A helical surface crowded with carboxylates, yet broken up by arginines and by exposed tyrosines and leucines, asks a binder to manage charge and bury hydrophobic groups at once. This surface belongs to an archaeal DUF6036 domain-containing protein, and the binder is a 118-residue nanobody. Every structure and binding outcome here comes from computation rather than experiment.

Target sequence: MISTSNRISRKEEVDELFAQLGRVLEHKIEALLIGGAAMLEQGLKDSTKDIDIVCRTVGDMETMIASASALGFQIIGPQKRHERLGINRLAVKGGHNLDIFANRISYDFGLSESIWHRAIKSRSFGLLEIRDASPEDIFVMKLIANRPGDGRDCAVLFSTVLDFDEVYQEIEAQYRRAGEVEQTIWITYIEEGIGRLEENFNLEMPLGDRVSELADDYRERLYQKLSRSQAGK

Starting nanobody: EVQLVESGGGLVQPGGSLRLSCAASGFGDGKWSASWVRQAPGKGLEWIGRIVTWTMKGYNPSLKSLVTISRDNSKNTLYLQMNSLRAEDTATYYCARDFFGPNPWIYWGQGTTVTVSS

Backbone model:
Amino acid sequence: MISTSNRISRKEEVDELFAQLGRVLEHKIEALLIGGAAMLEQGLKDSTKDIDIVCRTVGDMETMIASASALGFQIIGPQKRHERLGINRLAVKGGHNLDIFANRISYDFGLSESIWHRAIKSRSFGLLEIRDASPEDIFVMKLIANRPGDGRDCAVLFSTVLDFDEVYQEIEAQYRRAGEVEQTIWITYIEEGIGRLEENFNLEMPLGDRVSELADDYRERLYQKLSRSQAGK
Amino acid sequence: EVQLVESGGGLVQPGGSLRLSCAASGFGDGKWSASWVRQAPGKGLEWIGRIVTWTMKGYNPSLKSLVTISRDNSKNTLYLQMNSLRAEDTATYYCARDFFGPNPWIYWGQGTTVTVSS
Repeated sequence: MISTSNRISRKEEVDELFAQLGRVLEHKIEALLIGGAAMLEQGLKDSTKDIDIVCRTVGDMETMIASASALGFQIIGPQKRHERLGINRLAVKGGHNLDIFANRISYDFGLSESIWHRAIKSRSFGLLEIRDASPEDIFVMKLIANRPGDGRDCAVLFSTVLDFDEVYQEIEAQYRRAGEVEQTIWITYIEEGIGRLEENFNLEMPLGDRVSELADDYRERLYQKLSRSQAGK
Repeated sequence: EVQLVESGGGLVQPGGSLRLSCAASGFGDGKWSASWVRQAPGKGLEWIGRIVTWTMKGYNPSLKSLVTISRDNSKNTLYLQMNSLRAEDTATYYCARDFFGPNPWIYWGQGTTVTVSS
């Protein structure tokens, strides 16, 4: 359940929640702040409904869930809320939504060491360390998710003059490291997201052709794999 | 739920043209992406091309000059226009939803057969 009645309009509200979570932790947890709250922290957005974080491991996510529960959040999930996104947990209290992922965000796409090190600010709240995702990495994650409002957020991020070489390098690195072709389907989500963004906001970016090359490689590999299965009929 | 039905196949002479159709249902809003794929007798699957948006079309380089993919959202239908057909273009042609997850990875139809022969 997602409440739409309360929006977070001050970054101090985000920090206060993290301070509360940090006070109940018993061991160190590292998490990446993404989405609208990460944009709010950077002055790129005036308000947000959700606080989205990505923990490094499933165990860290479970610890964060326990901490939210101890603070009176109602825990919802896991549920398949969006066909493109991985399993996440939602913690709800008083109109505040805390959306928690465990490393993987969409199939094999997840919190890489490069994304973690590219983060633009690190803040500690007791045993909780929060890093704010870079505009480049928020941009990619929103292209994949394509939820209501993600296109507008991507347009705002585009206006900050993104480093598209860094964007592409992250996409390519995650695409190339994957073992199973099926686990790289998120490349087609990014391709679609670029197309929708350019069409709906009349933008051009030096990313589409490069991403489409990877997505077309994905398609060729997929159909080659399916041919081998079909041949064994 | 999701269904894809190809049509428009048949016998065509070398050098001729043919338009294949893929009627889709179960997608809801008509804003869907898909690929065309073919399989010649005794051969594997060959990806022909895809359409993501009106401006984001891509094609197998070996077929790029022979094909055009288009979409009619009002009819929820995808098209494959093929020109200058050759005997080696004889195949069963499928439309496929290779963007759909989580599982199964692909929905595709039963195919429509094109025979290029004099």

Numbering is sequential along each chain and follows no antibody scheme. In the starting model, the nanobody's framework residues Val37, Leu45, Trp47 and Trp108 gather around target Tyr223, while CDR2 lies by target Glu191. All replacements are in the binder, and each mutant is built on and compared with the running best, initially this design.

The first mutant is p.Val52Thr in CDR2, where valine rests against target Glu191 and Glu192. When it is modeled, the complex is about as stable as before, and the replacement is not kept. Threonine only grazes Glu191. Binder Thr53 and Met56 lose some contact while Trp54 gains some, so the changes may cancel.

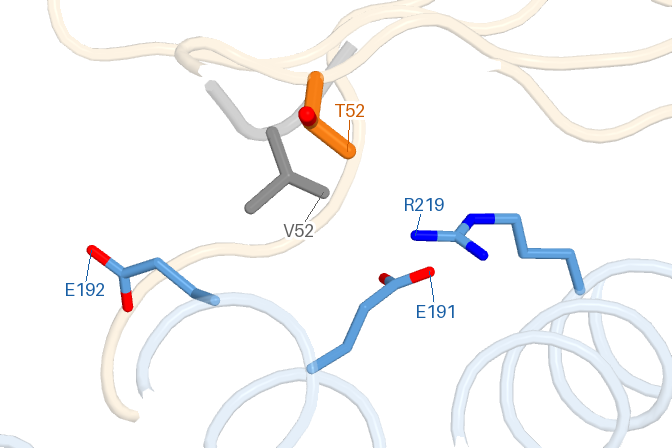
The p.Val52Thr site, with the old side chain gray, the new one orange, and target Glu191, Glu192 and Arg219 blue. Only one of the repeated predictions is pictured each time, with dashes for its possible hydrogen bonds; the text follows the consensus of the predictions, so the two can differ.

In p.Arg50Asp, the CDR2 arginine being replaced forms salt bridges with target Glu191 and Asp216, hydrogen-bonds to Ser212, and lies against Arg219 despite their like charges. If you make this replacement, predicted binding drops sharply. No reliable pose emerges, plausibly because a carboxylate now faces the acids that arginine paired with.

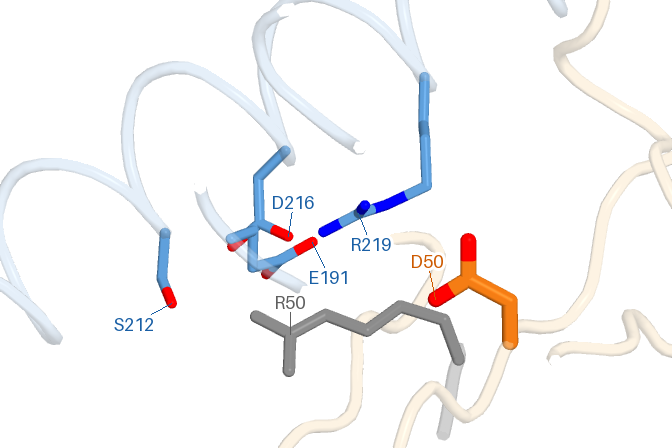
The p.Arg50Asp site with target Glu191, Ser212, Asp216 and Arg219.

The next mutant pairs p.Arg50Pro, at that same bridging arginine, with p.Ala96Ser in CDR3, where alanine brushes target Tyr223. The prediction for this pair: much weaker binding. The model cannot place the binder with confidence. Proline offers no charge and may distort the strand, though its effect is not separated from the serine's.

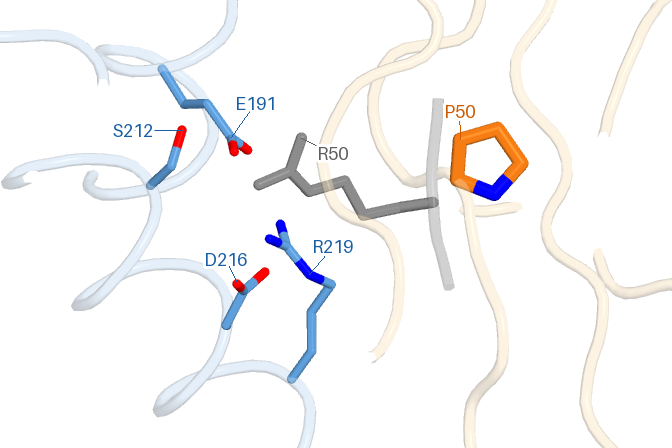
The p.Arg50Pro site with target Glu191, Ser212, Asp216 and Arg219.

The replacement p.Trp105Arg changes a CDR3 tryptophan that has no lasting contact with the target. When it is modeled, the complex is essentially unaffected, and the running best stands. Arginine finds no steady partner either, which probably explains the tolerance.

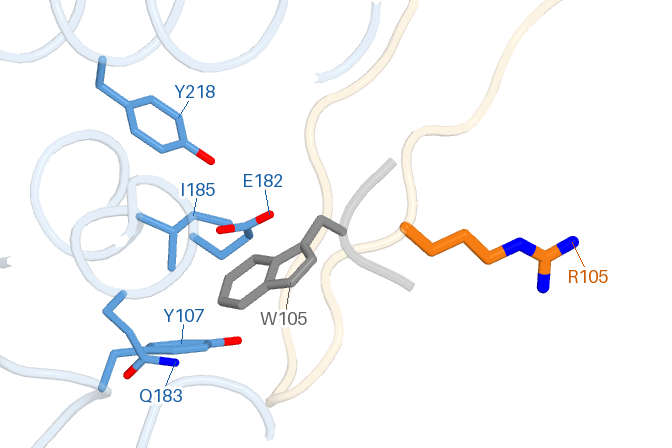
The p.Trp105Arg site with target Glu182, Gln183, Ile185 and Tyr218.

Next, p.Arg50Tyr replaces the bridging arginine while p.Phe99Met replaces a CDR3 ring that leans on target Thr188. If you make both, expected binding falls steeply. There is no dependable pose from which to read contacts, and this mutant alone cannot divide the loss between the replacements.

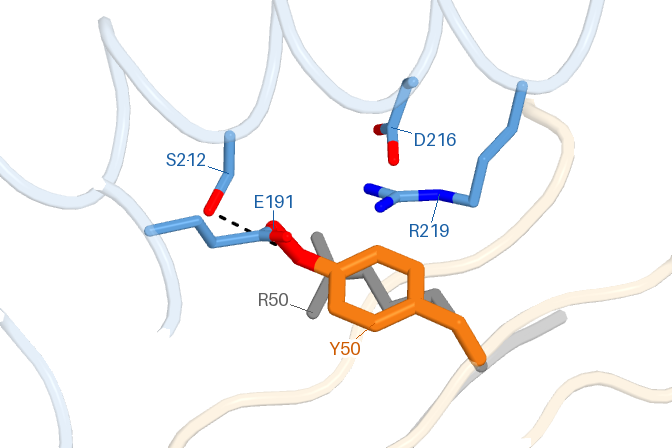
The p.Arg50Tyr site in the double mutant, with target Glu191, Ser212, Asp216 and Arg219.

Taken alone, p.Arg50Tyr removes the partner of target Glu191 and Asp216 while leaving binder Phe99 in place. The prediction: binding is again greatly weakened, with no settled pose. Tyrosine is therefore enough to cause the loss, probably because a neutral ring cannot replace the ion pairs.

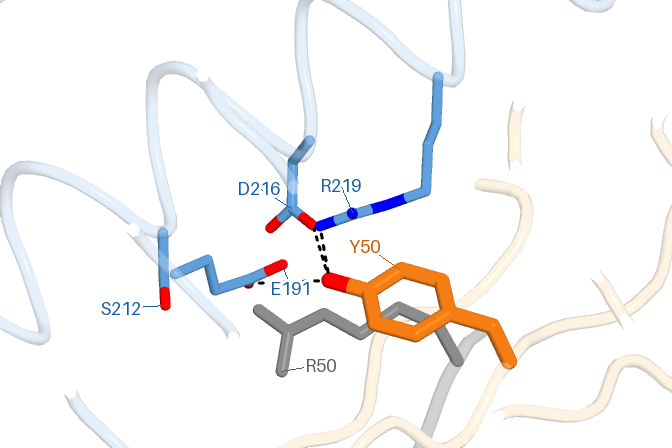
The lone p.Arg50Tyr replacement with target Glu191, Ser212, Asp216 and Arg219.

Another mutant combines p.Arg50Phe, at the bridging arginine, with p.Trp105Tyr, at the tryptophan without a steady partner. When these are modeled, the complex is strongly destabilized and its geometry uncertain. The missing charge at position 50 is the likelier cause, given the earlier single replacements.

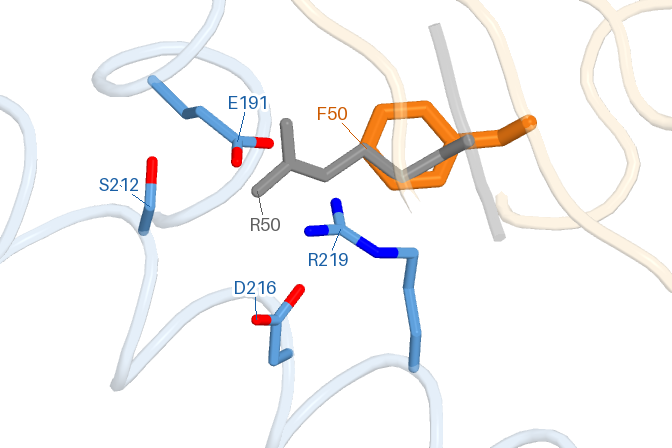
The p.Arg50Phe site with target Glu191, Ser212, Asp216 and Arg219.

In CDR3, p.Phe100Arg changes a ring that just reaches target Ile185, and p.Trp105Val changes the unengaged tryptophan. If you make both, predicted binding stays about level, and neither is kept. Val105 remains unengaged, but Arg100 forms a salt bridge with target Glu192 and lies against Arg84 and Tyr189, while binder Ser33 also hydrogen-bonds to Glu192. The cost of burying a charge beside target Arg84 may offset these gains.

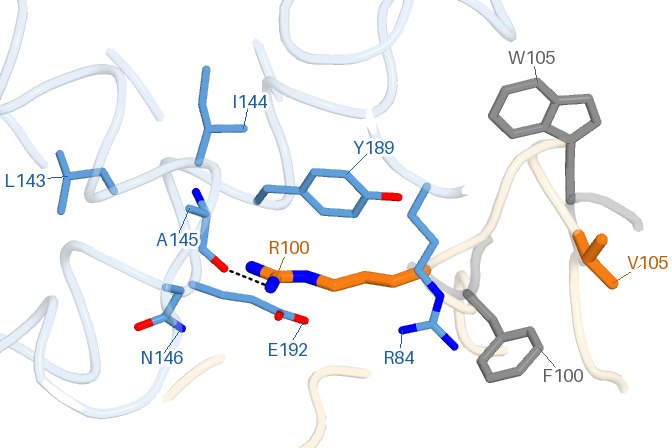
The p.Phe100Arg and p.Trp105Val sites with target Arg84, Tyr189 and Glu192.

In CDR2, p.Arg50Asn replaces the bridging arginine and p.Met56Asn a methionine resting on target Glu191 and Gly195. The prediction for this pair: weaker binding. Asn50 hydrogen-bonds to target Arg219, and Asn56 to target Ser212. These neutral bonds may preserve a pose without making up for the lost salt bridges.

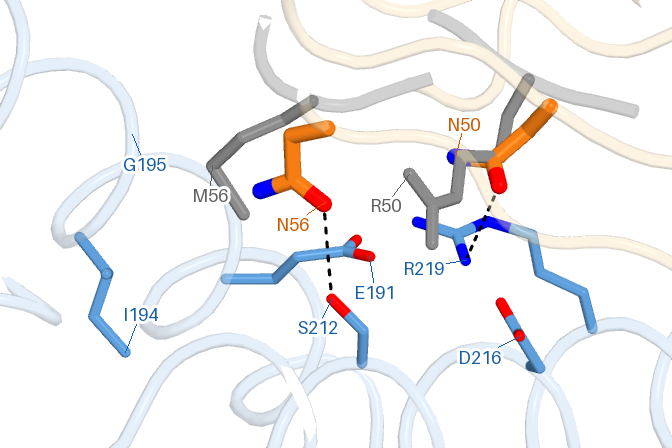
The p.Arg50Asn and p.Met56Asn sites with target Glu191, Gly195, Ser212, Asp216 and Arg219.

The same methionine changes in p.Met56His, together with p.Ile106Met in CDR3, where isoleucine sits against target Leu222, Tyr223 and Leu226. When the pair is modeled, stability hardly changes, and the running best stands. Neither new side chain holds a steady contact, but binder Trp105 settles on Leu226, perhaps compensating.

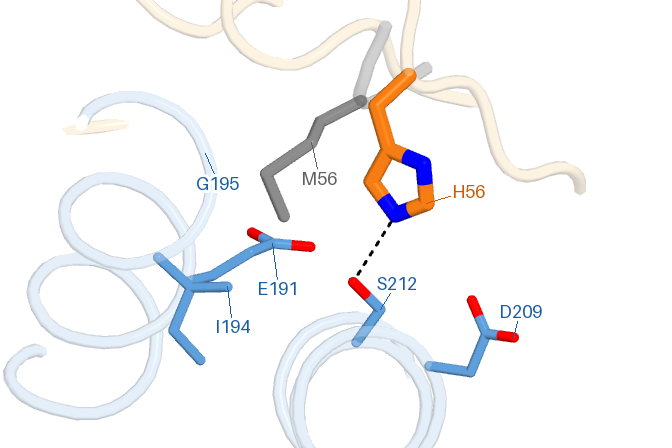
The p.Met56His site with target Glu191, Ile194, Gly195, Asp209 and Ser212.

The next mutant joins p.Ser33Lys, at a CDR1 serine with no regular partner, to p.Asp98Tyr, at a CDR3 aspartate that touches and hydrogen-bonds to target Tyr223. If you make both, computed binding goes far down. No trustworthy pose remains. Losing that bond or crowding the interface with larger side chains could each be responsible.

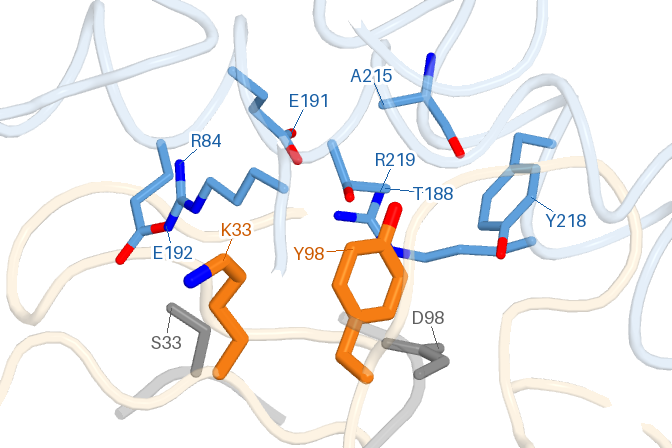
The p.Asp98Tyr and p.Ser33Lys mutant laid onto the earlier pose, with target Thr188, Glu191, Glu192 and Arg219.

With p.Gly101Ser, the change falls on a CDR3 glycine that skims target Glu83, Tyr107 and Tyr189. The prediction: stronger binding, so this mutant becomes the running best. Serine hydrogen-bonds to target Arg84 and the pose shifts. Binder Phe100 now meets target Thr188 and Tyr218, and binder Asn60 bonds to target Glu220, while CDR2 gives up some contacts, including the bond from Arg50 to target Ser212. The gain probably reflects both the added hydroxyl and the better-seated ring.

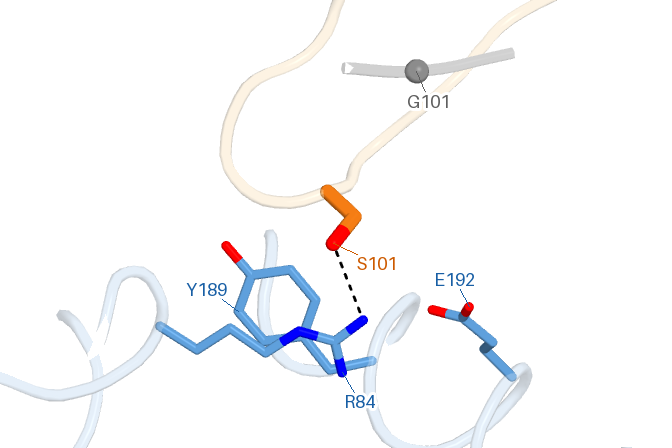
The p.Gly101Ser site, with the old binder laid onto the new pose beside target Arg84, Tyr189 and Glu192.

Next door, p.Pro102Arg replaces a proline that now touches target Glu83 and hydrogen-bonds through its backbone to target Tyr189. When it is modeled, the complex is destabilized, so proline stays. Arginine still touches Glu83, but its backbone bonds to target Tyr107 instead and the pose moves. Binder Phe100 leaves target Thr188 and Tyr218, suggesting that proline's rigidity helps position the loop.

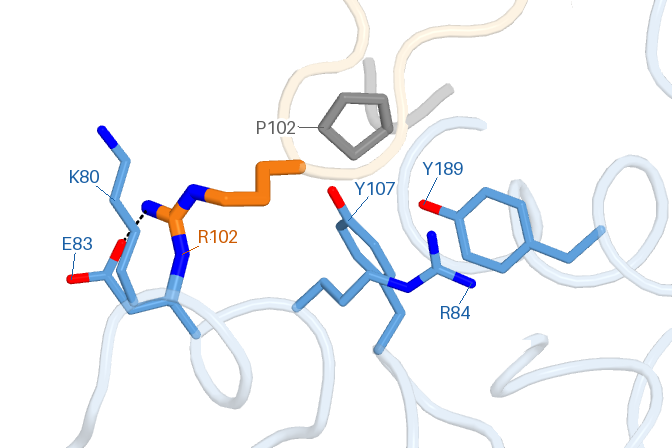
The p.Pro102Arg site with target Lys80, Glu83, Arg84, Tyr107 and Tyr189.

The binder's own Tyr107, in CDR3, lies against target Lys233, and p.Tyr107Phe removes its hydroxyl. If you make this replacement, predicted binding goes down, so tyrosine stays. Phenylalanine keeps no steady contact, and binder Tyr94 and Trp108 part from target Arg228, although binder Leu45 gains a backbone bond to target Ser227. The hydroxyl may help hold the target's C-terminal tail nearby.

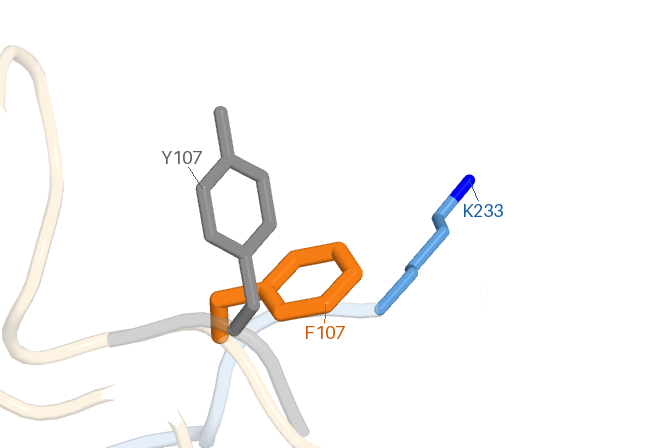
The p.Tyr107Phe site, with the old binder laid onto the new pose beside target Lys233.

Back in CDR2, p.Thr53Lys changes a threonine now without steady contact, and p.Gly58Arg a glycine that scarcely reaches target Asp216. The prediction for this pair: stronger binding, and both replacements join the running best. Lys53 forms a salt bridge with target Glu198, while Arg58 bridges target Asp209 and Asp216 and lies along Ser212. Matching these acids with positive charge is the likely benefit, though neither replacement is tested alone.

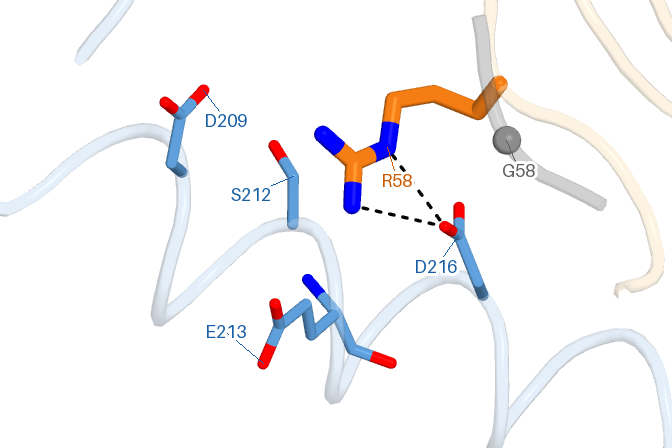
The p.Gly58Arg site with target Asp209, Ser212, Glu213 and Asp216.

Another mutant pairs p.Trp54Phe, at an unengaged CDR2 tryptophan, with p.Phe100Ser. Phe100 at this point nestles among target Ile185, Thr188, Tyr218 and Leu222, its backbone bonded to Glu192. When the pair is modeled, the complex is destabilized, and neither is kept. Phe54 reaches target Glu199, but Ser100 only brushes target Ile185 and Tyr189, and binder Ser101 loses its bond to target Arg84. Vacating the hydrophobic patch is the likeliest cause, although position 54 may contribute.

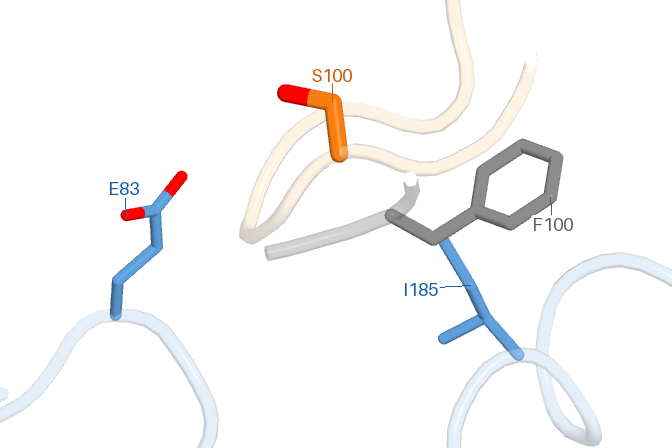
The p.Phe100Ser site, with the old binder laid onto the new pose beside target Glu83 and Ile185.

The best design overall carries p.Thr53Lys, p.Gly58Arg and p.Gly101Ser. It is predicted to bind far better than the starting nanobody, with moderate confidence in the modeled interface.

Final nanobody: EVQLVESGGGLVQPGGSLRLSCAASGFGDGKWSASWVRQAPGKGLEWIGRIVKWTMKRYNPSLKSLVTISRDNSKNTLYLQMNSLRAEDTATYYCARDFFSPNPWIYWGQGTTVTVSS

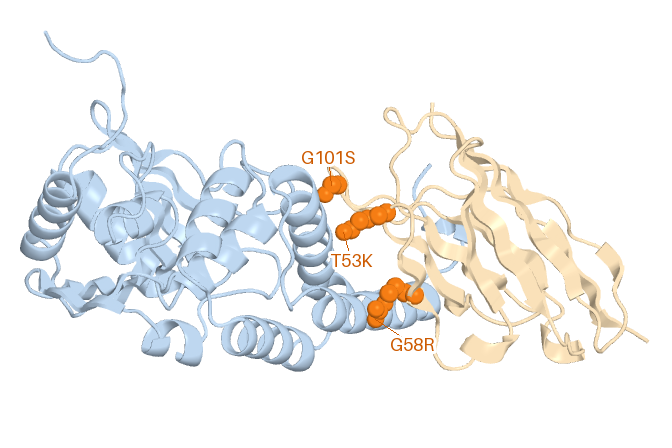
The whole final complex, with the target pale blue, the binder pale orange, and the side chains that differ from the start as orange spheres.

Against this target, the predictions favor long, positively charged side chains in CDR2: Arg50 for target Glu191 and Asp216, supported by Lys53 for Glu198 and Arg58 for Asp209 and Asp216. In CDR3 they favor a large hydrophobic ring at position 100 in the final pose, a small hydrogen-bonding residue at 101 facing target Arg84, proline at 102 and tyrosine at 107. The binder's hydrophobic framework residues, never varied here, enclose target Tyr223 along with Asp98. Binder positions 52, 56, 105 and 106 tolerate some change without predicted gain. Above all, the predictions argue against acidic or neutral residues at position 50, and they also disfavor enlarging positions 33 and 98 together or shrinking 54 and 100 together.